Substitutions in a minibinder against a DNA ligase D 3'-phosphoesterase domain

The target was a bacterial DNA ligase D 3'-phosphoesterase domain-containing protein.

Target sequence: MTLKDYQSKRDFKKTSEPRGKIRSPRTKGLEFVVQLHQASHLHYDFRLEVDGVLKSWAVPKGPSLDPADKRLAIQVEDHPFDYRTFEGIIPEGSYGAGEVIVWDEGTYDAVRASSKKESEHLIKQGLEKGRLSFILHGHKLQGEFSLVRFESQPKQWLLIKKKDEYASMTPVIEQNQSVLSNRTIQPKKK

Starting binder sequence: MTEEEFYQELSELFFKFAKKHGVVDDKTSPRDIQDKLSALLDFFADSETIDEAAAEAFVKKLA

Co-folded model of the target and the binder:
Amino acid sequence: MTLKDYQSKRDFKKTSEPRGKIRSPRTKGLEFVVQLHQASHLHYDFRLEVDGVLKSWAVPKGPSLDPADKRLAIQVEDHPFDYRTFEGIIPEGSYGAGEVIVWDEGTYDAVRASSKKESEHLIKQGLEKGRLSFILHGHKLQGEFSLVRFESQPKQWLLIKKKDEYASMTPVIEQNQSVLSNRTIQPKKK
Amino acid sequence: MTEEEFYQELSELFFKFAKKHGVVDDKTSPRDIQDKLSALLDFFADSETIDEAAAEAFVKKLA
Repeated sequence: MTLKDYQSKRDFKKTSEPRGKIRSPRTKGLEFVVQLHQASHLHYDFRLEVDGVLKSWAVPKGPSLDPADKRLAIQVEDHPFDYRTFEGIIPEGSYGAGEVIVWDEGTYDAVRASSKKESEHLIKQGLEKGRLSFILHGHKLQGEFSLVRFESQPKQWLLIKKKDEYASMTPVIEQNQSVLSNRTIQPKKK
Repeated sequence: MTEEEFYQELSELFFKFAKKHGVVDDKTSPRDIQDKLSALLDFFADSETIDEAAAEAFVKKLA
């Protein structure tokens, strides 16, 4: 599930999506992004910056601030770091054709990390073990979350909100505007 | 058992029984899988332990 897989699925003559390369780390903290994608079906893409790329999961029902919600997160190919700001229409005929907005973005830390370097180390260990905890500092998503992988289904994870002061039973996906452009996506009927 | 371990184990049982009883297959949409998984997790929300036979019976009803 690599950048090579991302590149192999796309014809860059037909899409405005970035081709991608591994970027040098910045001094800013580790970044996350959630993109809302209206393809054949509406879904959310949850992405974490790790080793200069975006580790990525498709979240069919979107993230939740409610600890009772256990959201399926299906691991997909790594995305280039520059993809974190991508908004636009992927043309019909291309992989993932449809409209994309940046629904949320911000920085994150591994739980109990004291530096960016330690955060990245702990997150990499958690990705190998299939269990990681992190704190999101987004516009919409804040506080502690976990990702837990299934042993029997290695690309399937649960995205879980932990109880803290940011937990809420209000569906956060009702906030439907891009944090970059204020645009919304109109869901297809059905 | 931690909350994460509880829901991980329950989700493993979901896939085991959903596949065994034809409730989920390769054509089942990810959204439908999520809805059915959520139903099982909600059924056990107040439980401290997992009754595997009860989980199987519940999953069979989701067909």

Every structure and effect described here came from a computer model and its assessment of the interface, not from measurement.

1. The binder substitution Lys19→Ser was predicted to leave binding essentially unchanged. Lys19, in helix 1, had only grazed the target's Gln153, and serine made no lasting contact, so there was apparently little to lose. The starting design remained the incumbent.

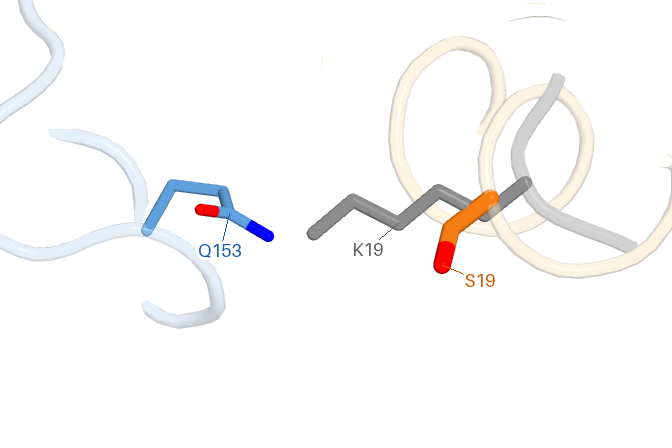
Lys19→Ser beside target Gln153, with the old side chain in gray, the new one in orange and target residues in blue. Dashes in these pictures mark polar contacts in a single prediction; only those that persist from model to model count as bonds in the text.

2. Gln34→Ser, in helix 2, was predicted to impair binding and was not kept. The glutamine had rested against target Lys61, Arg71 and Leu72 and hydrogen-bonded to the backbone of Lys70 and Leu72. The mutant could not be placed reliably on the target, suggesting that this design depended on the long amide side chain as an anchor.

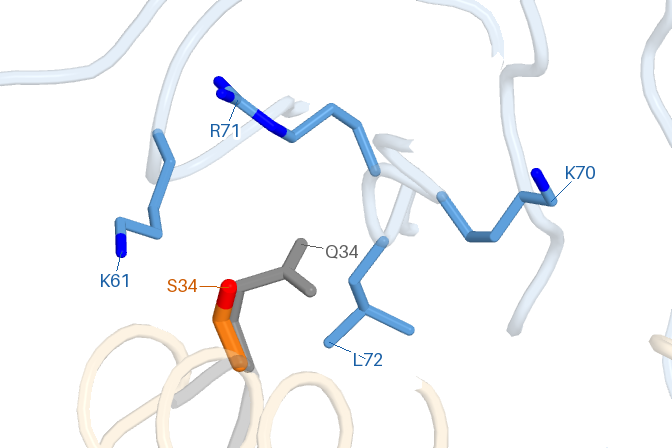
Gln34→Ser, with the mutant overlaid on the earlier pose, near target Lys61, Lys70, Arg71 and Leu72.

3. Glu4→Arg was predicted to diminish binding, and the incumbent stood. Near the start of helix 1, the glutamate had formed a salt bridge with target Lys162, hydrogen-bonded to Ser146 and touched Val148. With arginine, no dependable binding arrangement emerged, plausibly because a positive charge now faced the lysine.

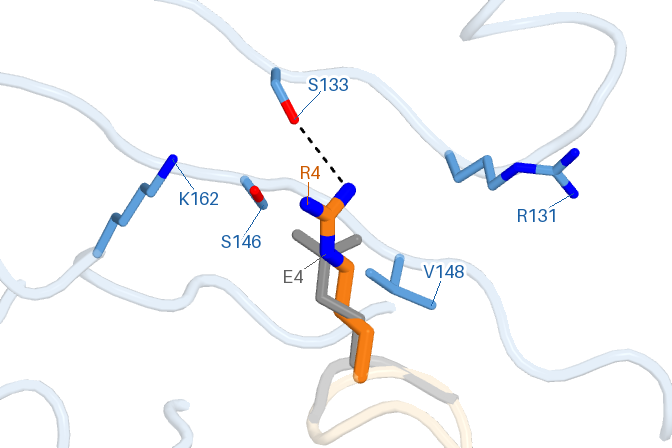
Glu4→Arg with target Arg131, Ser133, Ser146, Val148 and Lys162.

4. Ser38→Thr had no appreciable effect on predicted binding. This helix 2 serine had merely brushed target Lys70, and threonine, despite its extra methyl group, found no consistent partner. The substitution was set aside.

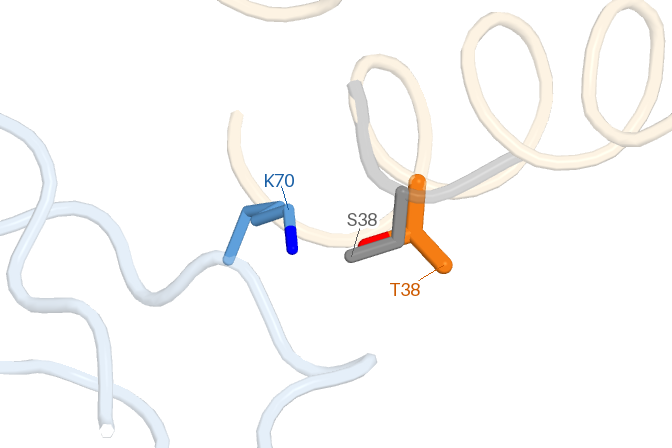
Ser38→Thr beside target Lys70.

5. Glu4→Asp was predicted to improve binding, and the mutant became the incumbent. Aspartate preserved the interactions with target Ser146, Val148 and Lys162, while the binder's Gln8 lost its contact with Val148. These contacts do not explain the gain, although a shorter acid may give up less freedom of motion in holding the same partners.

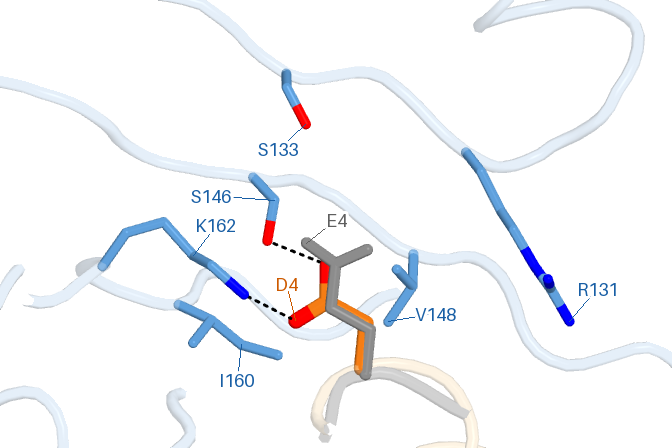
Glu4→Asp among target Arg131, Ser133, Ser146, Val148, Ile160 and Lys162.

6. Arg31→Leu, in helix 2, was predicted to boost binding and was carried forward alongside Asp4. Arginine had lain against target Pro60 and hydrogen-bonded to the backbone of Leu42 and Pro60. Leucine gave up those bonds but nestled against both Pro60 and Lys61. A nonpolar side chain probably suited the proline ring and the lysine's hydrocarbon stem, and it also removed a positive charge from the lysine's neighborhood.

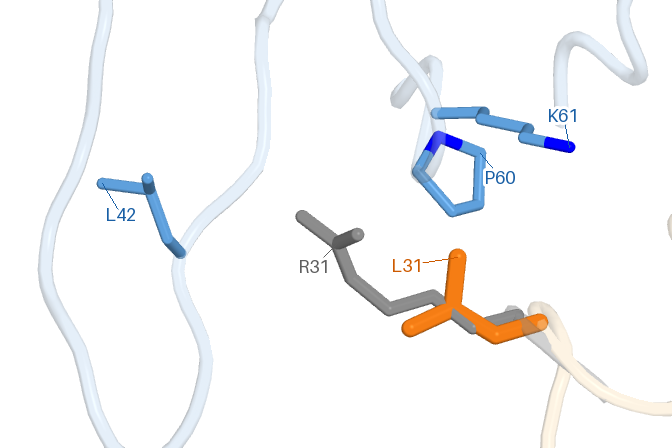
Arg31→Leu with target Leu42, Pro60 and Lys61.

7. Gln34→Phe was predicted to impair binding severely and was discarded. The binder adopted a different pose, in which the ring met target His43, Ala58, Pro60 and Ile74 instead of glutamine's partners, Lys61 and Lys70 through Leu72. Phenylalanine cannot make the amide's hydrogen bonds and may have fitted the original site poorly.

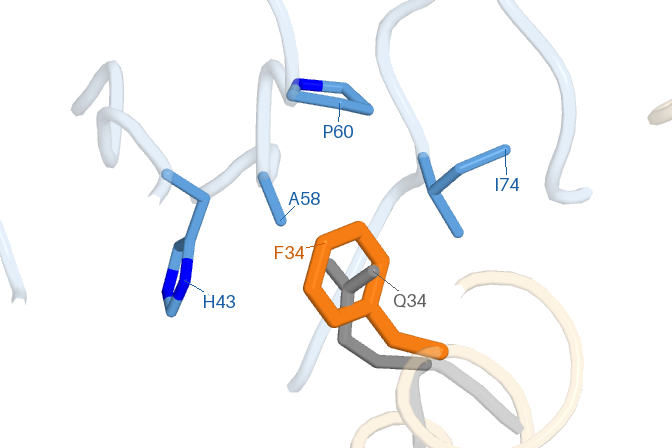
Gln34→Phe, with the old binder overlaid on the new pose, near target His43, Ala58, Pro60 and Ile74.

8. With Gln8→Asp, in helix 1, binding was predicted to diminish sharply. A hydrogen bond to the backbone of target Arg149 gave way to a salt bridge with Arg131. In addition, binder Asp4 lost its contacts with target Ser146 and Val148, and binder Lys19 lost the hydrogen bond it made to target Gln153 in the incumbent. The new ion pair apparently could not offset these losses, and Gln8 stayed.

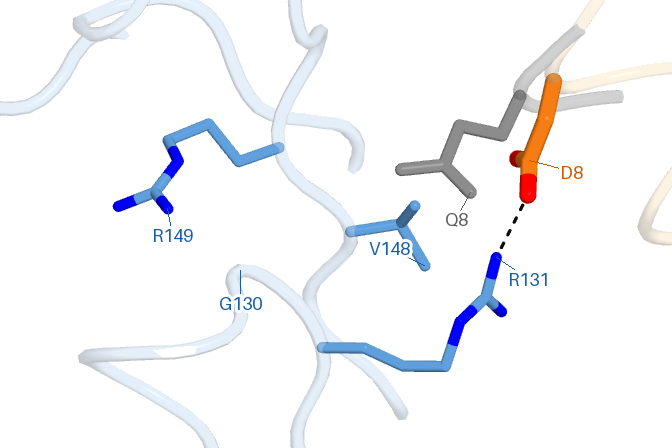
Gln8→Asp with target Gly130, Arg131, Val148 and Arg149.

9. Gln8→Asn was predicted to impair binding greatly and was rejected. Asparagine retains the amide but is one methylene shorter, and the mutant had no well-defined position on the target. Taken with the aspartate result, this suggested that glutamine's length was needed to reach the backbone of target Arg149.

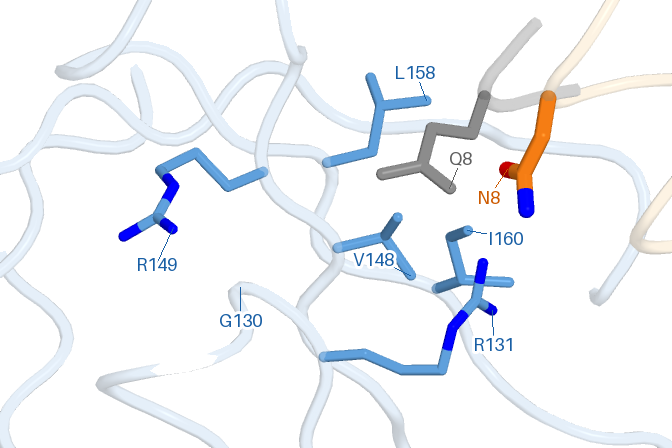
Gln8→Asn among target Gly130, Arg131, Val148, Arg149, Leu158 and Ile160.

10. Ser11→Gly, in helix 1, was predicted to boost binding markedly, and Gly11 joined Asp4 and Leu31 in the incumbent. Serine had pressed against target Phe150, whereas glycine scarcely met the ring, and binder Phe15 gained a contact with target Gln156. Glycine usually destabilizes a helix, but removing the side chain may have let this one settle more snugly against the target.

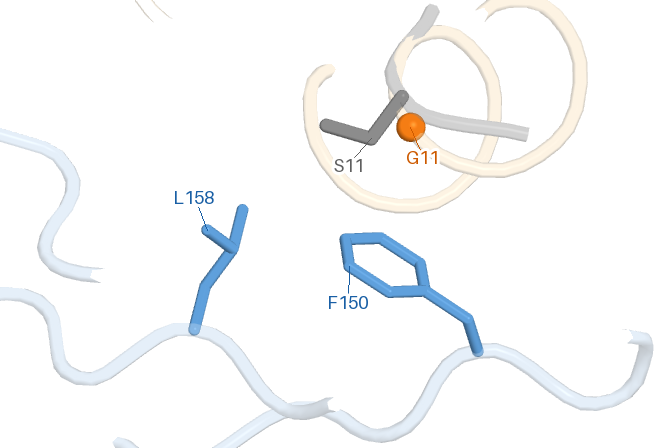
Ser11→Gly beside target Phe150 and Leu158.

11. Gln34→Trp was predicted to diminish binding steeply, so the incumbent was retained. Tryptophan still lay against target Lys61, Arg71 and Leu72, but the hydrogen bonds to the backbone of Lys70 and Leu72 were gone. As with phenylalanine, a large, rigid ring seemed ill suited to this stretch of polar backbone.

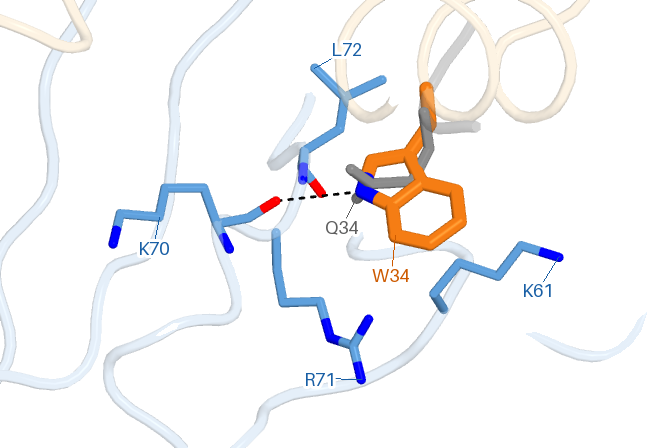
Gln34→Trp with target Lys61, Lys70, Arg71 and Leu72.

12. Glu12→Asn, in helix 1, left predicted binding about level and was not adopted. Glutamate had touched target Phe150 and hydrogen-bonded to the backbone of Glu151 and Ser152, as well as to the Ser152 side chain. Asparagine engaged only Glu151, through packing and a backbone hydrogen bond. Binder Gln8 may have compensated by gaining a hydrogen bond to the backbone of target Gly130 and a contact with Val148.

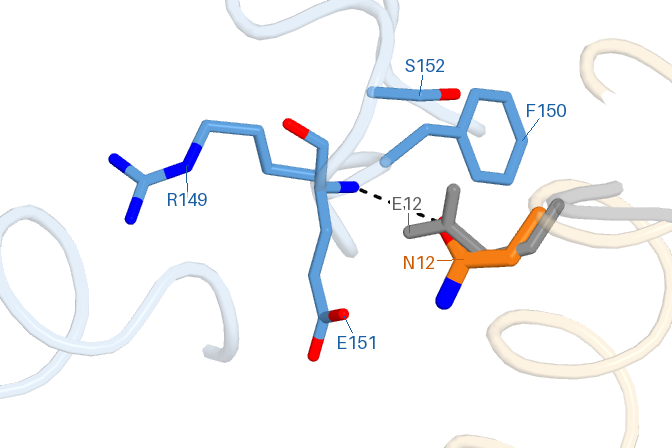
Glu12→Asn with target Arg149, Phe150, Glu151 and Ser152.

13. Gly11→Lys was predicted to impair binding drastically, and glycine was kept. Where the incumbent had sat with Gly11 just skimming target Phe150, the mutant yielded no trustworthy complex. A long, charged side chain probably had no room there, consistent with the advantage of glycine over serine.

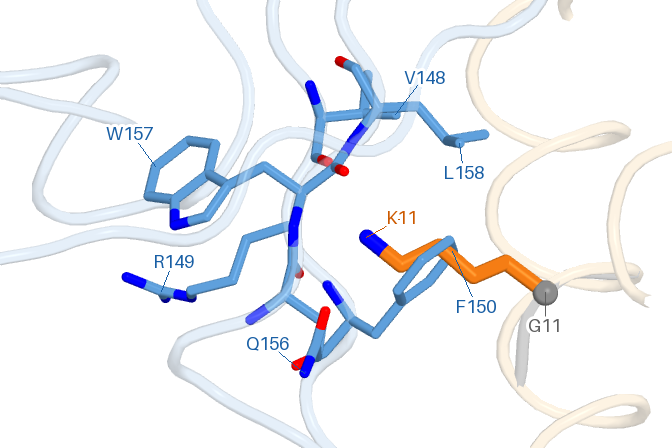
Gly11→Lys, with the mutant overlaid on the earlier pose, near target Val148, Arg149, Phe150, Gln156, Trp157 and Leu158.

14. Gln34→Ser, now made in the presence of Asp4, Gly11 and Leu31, was predicted to be roughly neutral for binding, and the incumbent stood. Serine lacked glutamine's backbone hydrogen bonds but touched target Pro60, Lys61 and Leu72. Binder Leu37 and Leu41 gained contacts with target Leu72 and Leu158, respectively, while binder Leu31 parted from target Lys61. The contrast with mutant 2 suggested that the intervening substitutions had made the interface less reliant on this glutamine.

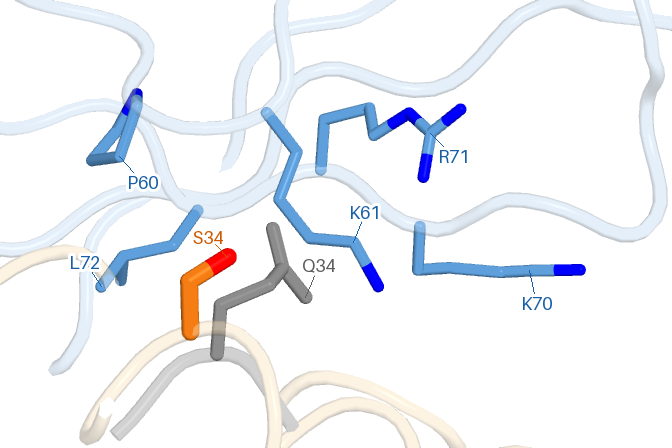
Gln34→Ser with target Pro60, Lys61, Lys70, Arg71 and Leu72.

15. Glu12→Trp was predicted to diminish binding and was dropped. Tryptophan leaned on target Glu151 but lost the Phe150 contact and all of glutamate's hydrogen bonds. Binder Gln8 gained the same contacts as in the Asn12 mutant, so the poorer result probably reflected the ring's bulk or the lack of any hydrogen bond from this position to the target loop.

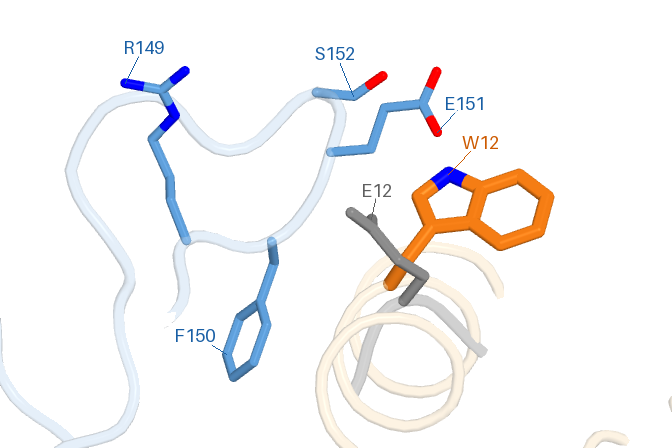
Glu12→Trp with target Arg149, Phe150, Glu151 and Ser152.

16. After Glu12→Asp, predicted binding was much the same, and Glu12 remained. Aspartate kept the contact with target Phe150 and the hydrogen bonds to Glu151 and Ser152. It also packed against Glu151, bringing two negative charges close together, which may have cancelled any benefit of the added contact.

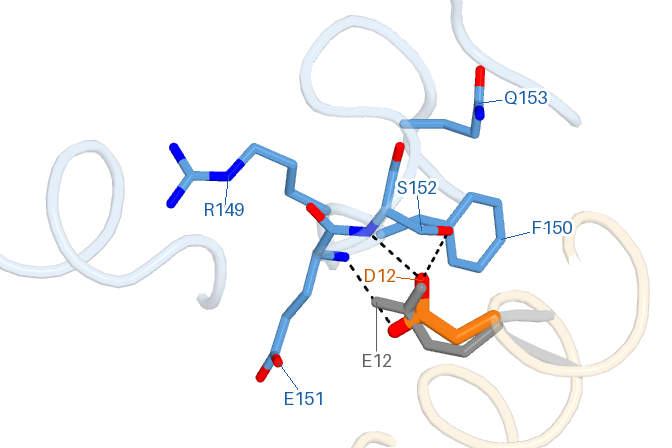
Glu12→Asp with target Arg149, Phe150, Glu151, Ser152 and Gln153.

17. Leu37→Met, in helix 2, was predicted neither to improve nor to impair binding noticeably. Leucine had made glancing contact with target Leu72 and Leu158, whereas methionine reached Phe150. One nonpolar arrangement seemed as good as the other, and the incumbent was unchanged.

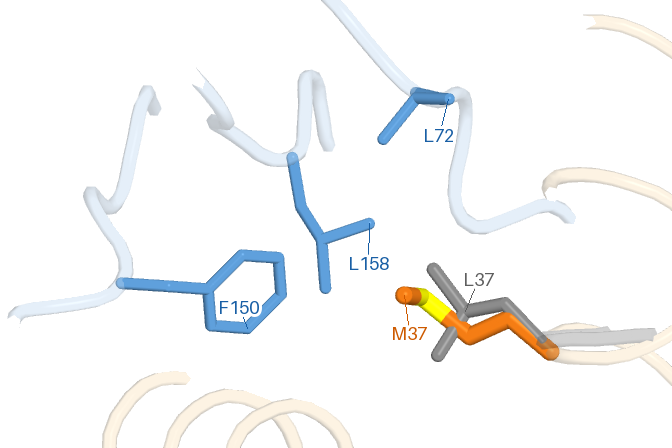
Leu37→Met among target Leu72, Phe150 and Leu158.

The best design overall carried Glu4→Asp + Ser11→Gly + Arg31→Leu. It was predicted to bind far better than the starting design, and its interface was modelled with confidence.

Final binder sequence: MTEDEFYQELGELFFKFAKKHGVVDDKTSPLDIQDKLSALLDFFADSETIDEAAAEAFVKKLA

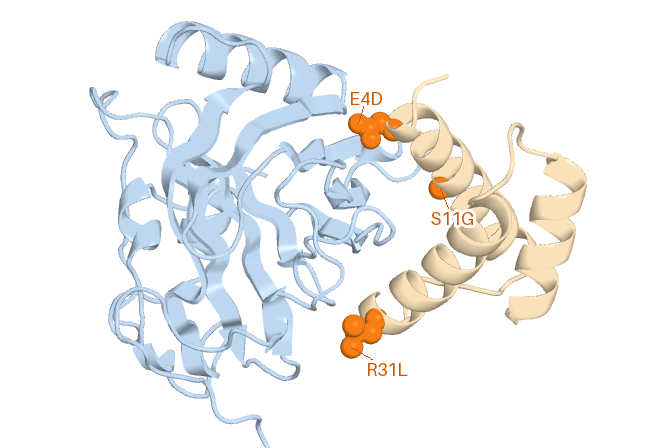
The final complex, with the target in pale blue, the binder in pale orange and the substituted positions as orange spheres.

On binder helix 1, the predictions favored an acid at position 4, preferably aspartate, facing target Ser146 and Lys162. Position 8 called for glutamine to reach the backbone of target Arg149, and position 11 for glycine opposite target Phe150. Position 12 accepted glutamate, aspartate or asparagine, each of which hydrogen-bonded to the target loop at Glu151.

On helix 2, they favored leucine over arginine at position 31, against target Pro60 and Lys61. Glutamine at position 34 paired with the backbone of target Lys70 and Leu72, and serine matched it only in the improved design. Binder Glu3, Tyr7, Phe15, Pro30, Ile33, Asp35 and Leu41 also contacted the target but were never varied, while positions 19, 37 and 38 each tolerated the one substitution tried.

The predictions disfavored long, positively charged side chains at binder positions 4 and 11, shortened ones at position 8, and bulky aromatic rings at positions 12 and 34.